Fitting a nanobody to a RelE/StbE family toxin

An exposed strand edge calls for backbone hydrogen bonds, nonpolar side chains call for cover from water, and the lysines and glutamates around them need solvent or polar partners. This site on a RelE/StbE family addiction module toxin from Coriobacteriales poses all three demands at once.

Target sequence: MFEIKVEAQFKVDYKRTMRMHPQLKSEFKAAVAELVAHGSLPAEYGAHELSNPGGNYNGHIDFHLSDGLVDVVVLYLPHKTNPMIRLVRMGTHQELFQGPLG

Starting nanobody: EVQLVESGGGVVQPGGSLRLSCAASGFTVSTAFVYWYRQAAGIERELIASIINPDFSKYVDSVKGRFTISRDNSENTMYLQMNSLRAEDTGLYYCAKGDLEIRSDNRLVFVPEYWGQGTLVTVSS

Backbone model:
Amino acid sequence: MFEIKVEAQFKVDYKRTMRMHPQLKSEFKAAVAELVAHGSLPAEYGAHELSNPGGNYNGHIDFHLSDGLVDVVVLYLPHKTNPMIRLVRMGTHQELFQGPLG
Amino acid sequence: EVQLVESGGGVVQPGGSLRLSCAASGFTVSTAFVYWYRQAAGIERELIASIINPDFSKYVDSVKGRFTISRDNSENTMYLQMNSLRAEDTGLYYCAKGDLEIRSDNRLVFVPEYWGQGTLVTVSS
């Protein structure tokens, strides 16, 4: 089983995101359950490594939660050698990559 | 609202079998952390089985090989198949659903948050 740690900014992101889009909470919980059990996500979550040389999140893995109206990105970073995953950021693409947060 | 309702308890002889059911509403059992606990008289509740997806179930050693946790997504119901029952299996059996909690050390963990009312299992001759 894998240990999940959260970064301080993720706590802020999570509270904001779940207040604004509470309908995504159960999909997020399901994804966390897969990460705890397996350290990875099944293919249907669309997880992929970000490849943006010189960018803030190069090498992080993202996955998506969606309710059909809004698309929320979760960024995480697996530990190289220990069964541990850090949750780094959460938010819409605009909030993380195009807006004042990023 | 999240609700869990256990059923299927009863009186059974040692070596017998029972199948407990946990009917769920307000969430989908196939994507949740779900648990069975039991409580013998004078003892705290004991986690005995858990399942977080179709491929991952855990059991306490005292029930390994005798009990099987499973889910039926079409009925939104969790089950506990109990075989080779022993007198020490007597107790009140609860199903539970986990929720996420961020601990003070920044660990993100599932903890039992919602509980059923329990169903009594008595193993006696």
């Amino acid at each position: 089983m894998f240990e999940i740690k959260v970064e301080a900014q993720f706590k802020v992101d999570y509270k904001r995101t779940m207040r604004m889009h509470p309908q995504l909470k159960s999909e997020f919980k399901a994804a966390v359950a897969e990460l705890v059990a397996h350290g990875s996500l099944p293919a249907e979550y669309g997880a992929h490594e970000l490849s943006n040389p010189g960018g803030n999140y190069n090498g992080h893995i993202d996955f998506h939660l969606s309710d059909g109206l809004v698309d929320v990105v979760v960024l995480y970073l697996p530990h190289k050698t220990n069964p541990m995953i850090r949750l780094v950021r959460m938010g819409t693409h605009q909030e993380l990559f195009q807006g004042p947060l990023g | 609202e999240v609700q869990l309702v256990e059923s299927g308890g009863g009186v059974v002889q040692p070596g017998g079998s029972l199948r407990l059911s946990c009917a769920a509403s307000g969430f989908t059992v196939s994507t949740a952390f779900v648990y069975w606990y039991r409580q013998a008289a004078g003892i705290e509740r004991e986690l005995i089985a858990s399942i977080i997806n179709p491929d991952f179930s855990k059991y306490v050693d005292s029930v390994k090989g005798r009990f099987t946790i499973s889910r039926d997504n079409s009925e939104n119901t969790m089950y506990l198949q109990m075989n080779s029952l022993r007198a020490e299996d007597t107790g009140l059996y609860y199903c539970a659903k986990g929720d996420l909690e961020i601990r003070s050390d920044n660990r993100l963990v599932f903890v039992p948050e919602y509980w059923g009312q329990g169903t009594l299992v008595t193993v006696s001759s």

All structures and binding effects here are predicted by computation, and none is measured. Residues are numbered sequentially along each chain.

At the start, the binder's CDR3 pairs with the target strand through the backbones of Asn106 and Leu108. Its Leu100 and Phe110 rest on a target helix, along with residues from CDR1 and CDR2. Each variant changes the binder and is compared with the baseline, the best design so far.

The first variant changes Ile52 to Leu and Leu108 to Phe, and predicted binding stays about the same. The ring reaches target Phe10, Tyr14 and Leu87 but leaves Val32, while binder Ile102 loses its packing. Position 52 trades target Ala37 for Ala33. Gains and losses may cancel, and neither change is kept.

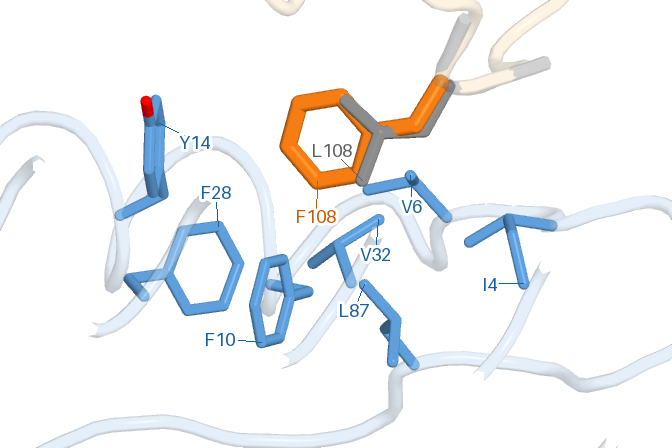
Leu108 to Phe near target Phe10, Tyr14 and Phe28, with the old side chain gray, the new one orange and target residues blue. Dashes in these pictures mark polar contacts in a single prediction; some don't hold up in repeat predictions, and the text doesn't count them.

With Asp105 to Glu and Asn106 to Ser, computed binding goes down. Asp105 only grazes target Lys5 in the baseline, whereas Asn106 hydrogen-bonds to target Val6 and Lys11. The variant cannot be placed reliably, so the cause is uncertain, and it is dropped.

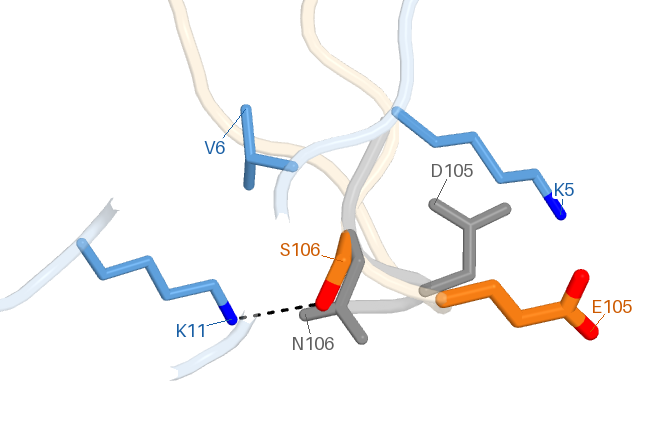
Asn106 to Ser and Asp105 to Glu, with target Lys5, Val6 and Lys11.

Changing Lys58 to Glu and Ile102 to Trp makes predicted binding stronger. Either residue at 58 rests on target Met1, while the broad indole adds target Phe10 and Tyr14 to the contacts of position 102. That packing may help, though the charge reversal could also contribute. Both changes enter the baseline.

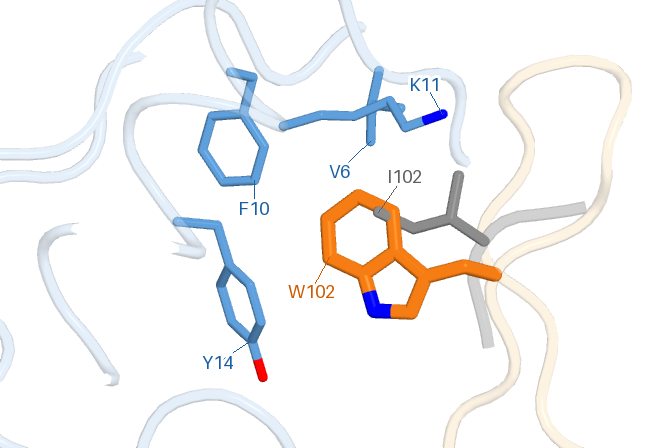
Ile102 to Trp, with target Val6, Phe10, Lys11 and Tyr14.

Next come Asn53 to Val, Trp102 back to Ile and Asn106 to Asp, and computed binding goes up. Where Asn53 hardly meets the helix, valine sits against target Ala33, Glu34 and Ala37. Asp106 forms a salt bridge with target Lys11. These gains plausibly outweigh the lost indole contacts, and all three changes carry forward.

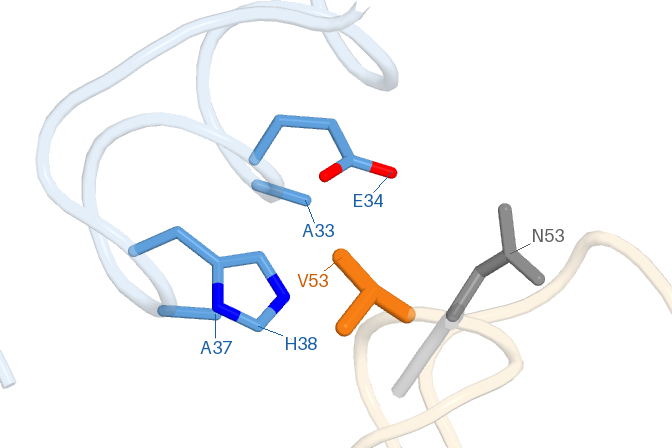
Asn53 to Val, with target Ala33, Glu34, Ala37 and His38.

Val53 to Thr with Phe110 to Leu strengthens predicted binding, giving a new baseline. Threonine keeps valine's branched shape and its contacts with target Ala33 and Glu34, but loses Ala37. Leu110 retains only target Ala33, giving up Lys29 and Val32. A hydroxyl may suit the partly polar surroundings of position 53, but the contacts alone do not explain the gain.

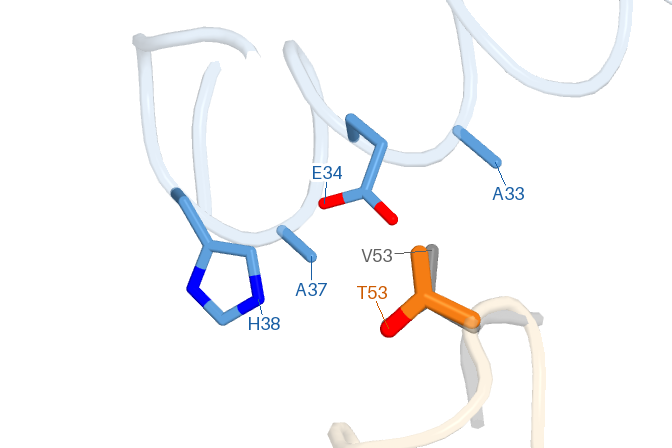
Val53 to Thr, with target Ala33, Glu34, Ala37 and His38.

Ile102 to Thr and Arg107 to Tyr leave computed binding essentially level. Tyrosine lies against target Glu3 and Lys5 as arginine does, while threonine gives up most of isoleucine's contact with target Val6 and Lys11. Both positions appear to allow some variety. The baseline stands.

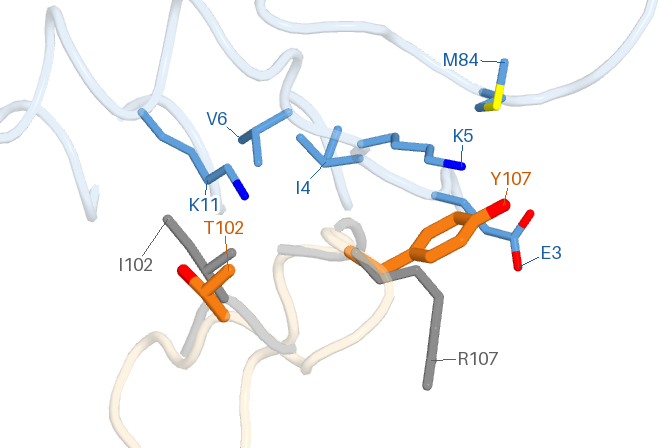
Arg107 to Tyr and Ile102 to Thr, with target Glu3, Lys5, Val6 and Lys11.

After Glu58 to Phe and Glu113 to Asp, predicted binding is again about unchanged. In this comparison position 58 only brushes target Met1 with either side chain, and position 113 has no lasting target contact. There is probably little to gain or lose, and neither change is adopted.

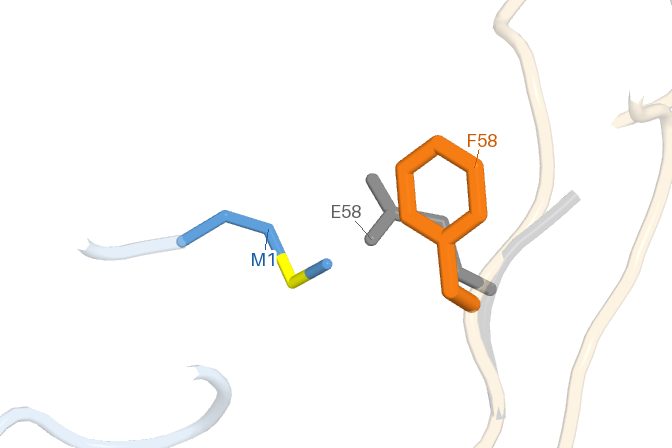
Glu58 to Phe, with target Met1.

Combining Glu58 to Val, Ile102 to Tyr and Asp106 to Tyr sends computed binding sharply down. Tyrosine cannot replace the salt bridge from Asp106 to target Lys11, and two new rings might crowd the loop. Without a dependable model of the complex, this remains conjecture. The variant is set aside.

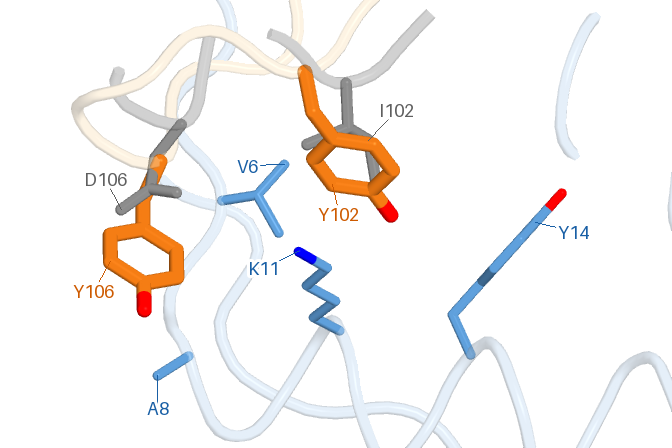
Asp106 to Tyr and Ile102 to Tyr, with target Val6, Ala8, Lys11 and Tyr14.

For Asp106 to Asn with Val111 to Pro, predicted binding is stronger. Asparagine keeps the backbone bond to target Val6, adds packing there, and replaces the salt bridge to target Lys11 with a hydrogen bond. Position 111 makes no steady target contact before or after, so proline may act by stiffening CDR3. Their contributions cannot be separated, and both join the baseline.

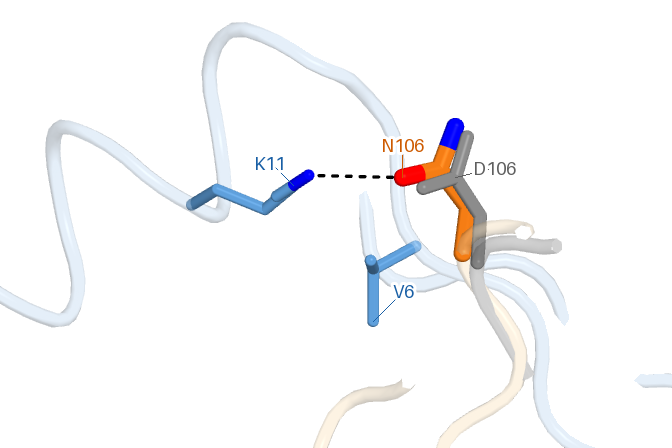
Asp106 to Asn, with target Val6 and Lys11.

Thr53 to Gly and Glu58 to Tyr make predicted binding much weaker, so the baseline holds. Position 58 still touches target Met1, but glycine has no side chain to lay against target Ala33 and Glu34. Lost packing and a looser CDR2 are likely reasons.

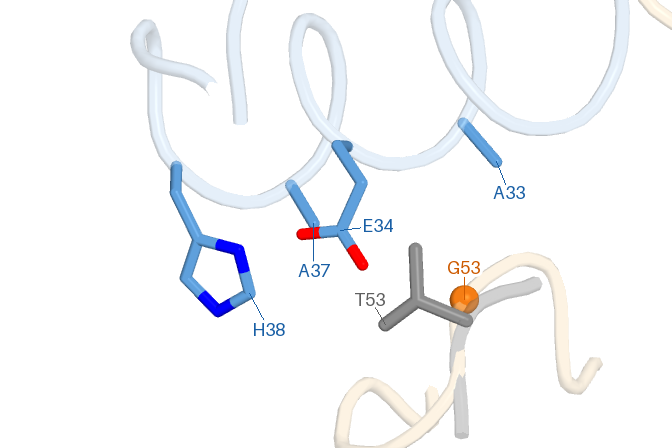
Thr53 to Gly, with target Ala33, Glu34, Ala37 and His38.

With Phe56 to Trp and Arg107 to Trp, computed binding falls steeply. Trp107 spreads from target Lys5 onto Glu3, Ile4 and Met84, but position 56 loses target Met1. Binder Ile52 also leaves target Val36, and binder Leu110 leaves target Ala33. The larger rings may gain strand contact at the expense of the fit on the helix. Neither is kept.

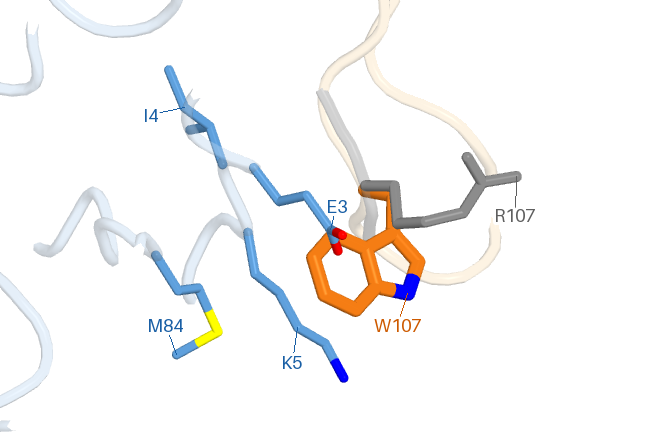
Arg107 to Trp, with target Glu3, Ile4, Lys5 and Met84.

A variant carrying Thr53 to Ala, Asn106 to Gly and Leu110 to Phe has far weaker predicted binding and is discarded. Alanine only skims the helix. Glycine preserves the backbone bond to target Val6 but loses the packing there and the bond to target Lys11. Phe110 shifts onto target Lys29 and Val32, while binder Leu100 loses its own contact with that valine. Several losses may add up.

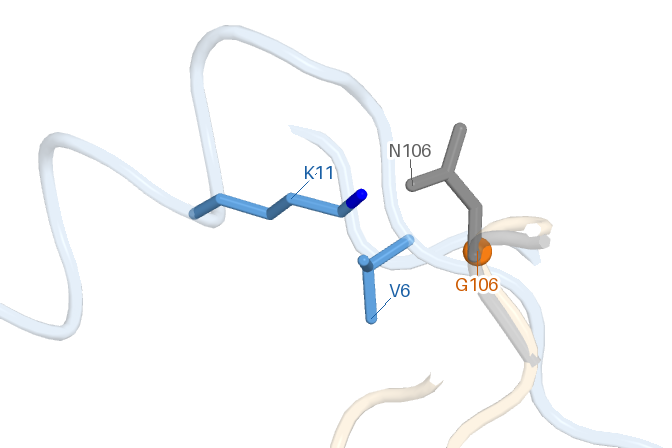
Asn106 to Gly, with target Val6 and Lys11.

Thr53 to Ser together with Asp55 to Lys lowers computed binding greatly. Serine hydrogen-bonds to target Glu34 but no longer covers Ala33, and position 55, previously free, forms a salt bridge with target Glu44. Such polar pairs compete with water and may not repay the loss of threonine's methyl group. The baseline is retained.

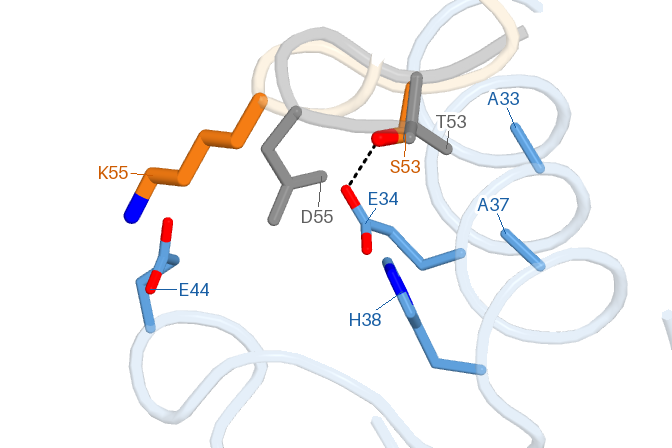
Thr53 to Ser and Asp55 to Lys, with target Ala33, Glu34 and Glu44.

Following Ile52 to Thr and Asn106 to Tyr, predicted binding is much weaker, and neither change carries forward. In the baseline, Ile52 covers nonpolar target Ala33 and Val36, and Asn106 fits against target Val6 and Lys11. Polarity at the first position and bulk at the second may be unwelcome, but no trustworthy bound arrangement emerges to confirm it.

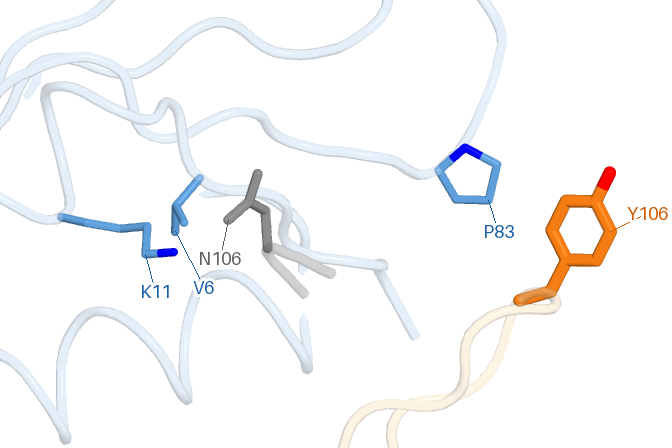
Asn106 to Tyr, with the variant laid onto the earlier design's pose, near target Val6, Lys11 and Pro83.

Pairing Asn106 to Asp with Leu110 to Tyr takes computed binding far down. Asp106 regains its salt bridge with target Lys11. Tyr110 moves from target Ala33 to Lys29 and Val32, and target Lys29 loses its salbridge partner, binder Asp99, ending up near the like charge of binder Lys97. Since Asp106 appears in earlier baselines, tyrosine is the likelier cause. The pair is rejected.

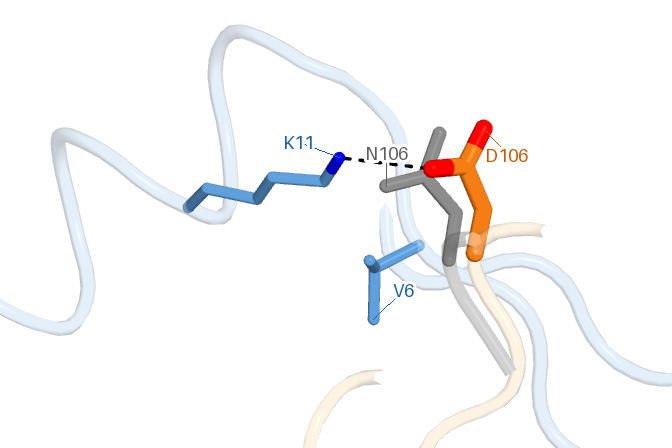
Asn106 to Asp, with target Val6 and Lys11.

Thr53 to Lys, Glu58 to Lys and Asn106 to Gly give much weaker predicted binding and are not kept. They remove the compact side chains that meet target Ala33 and Lys11, and add positive charge to CDR2. The modelled complex is too uncertain to show which matters most.

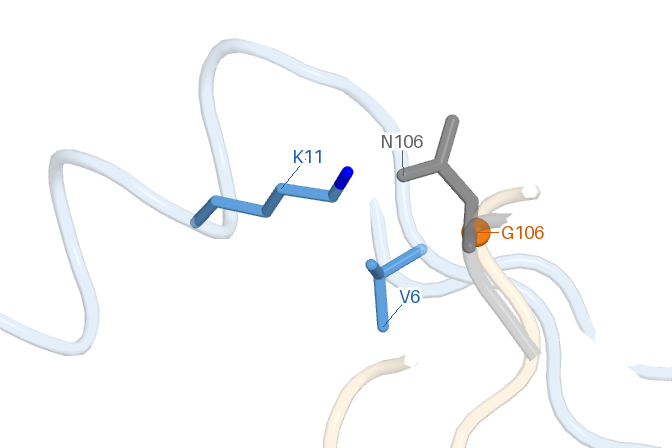
Asn106 to Gly, with target Val6 and Lys11.

The best design overall is the baseline set by Asp106 to Asn and Val111 to Pro. Its net changes from the start are Asn53 to Thr, Lys58 to Glu, Phe110 to Leu and Val111 to Pro. Its predicted binding is far stronger than the starting design's, and its interface is modelled with confidence.

Final nanobody: EVQLVESGGGVVQPGGSLRLSCAASGFTVSTAFVYWYRQAAGIERELIASIITPDFSEYVDSVKGRFTISRDNSENTMYLQMNSLRAEDTGLYYCAKGDLEIRSDNRLVLPPEYWGQGTLVTVSS

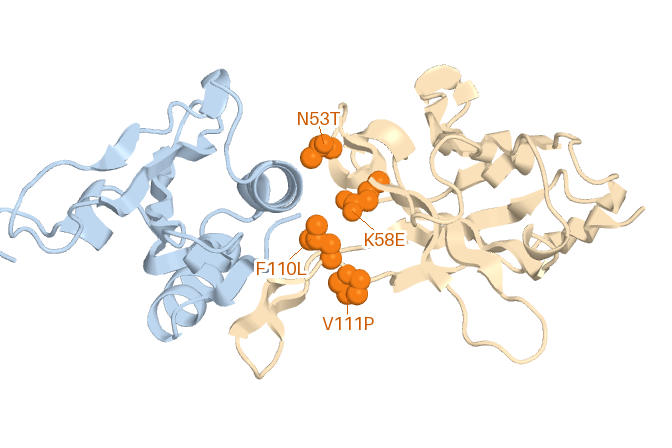
The whole final complex, with the target pale blue, the binder pale orange and side chains that differ from the start as orange spheres.

For this target, the predictions favor a binder whose positions 106 and 108 pair with the backbone of target Val6 and Ile4. Position 106 does best with a compact polar partner for target Lys11, either Asn or Asp. Binder Phe33, Ile52, Phe56, Leu100, Leu108 and Leu110 supply nonpolar cover along the helix, while Asp99 balances target Lys29. A small branched residue, Thr or Val, suits position 53, and proline at 111 may support the loop. Positions 58, 102 and 107 seem more tolerant.

Because the changes come in groups, the cautions are inferences. The predictions argue against shrinking Thr53, placing Gly, Ser or Tyr at 106, putting tryptophans at both 56 and 107, or using a ring at 110 that disturbs the contacts around target Lys29. They favor preserving the fit on both strand and helix over simply adding contacts.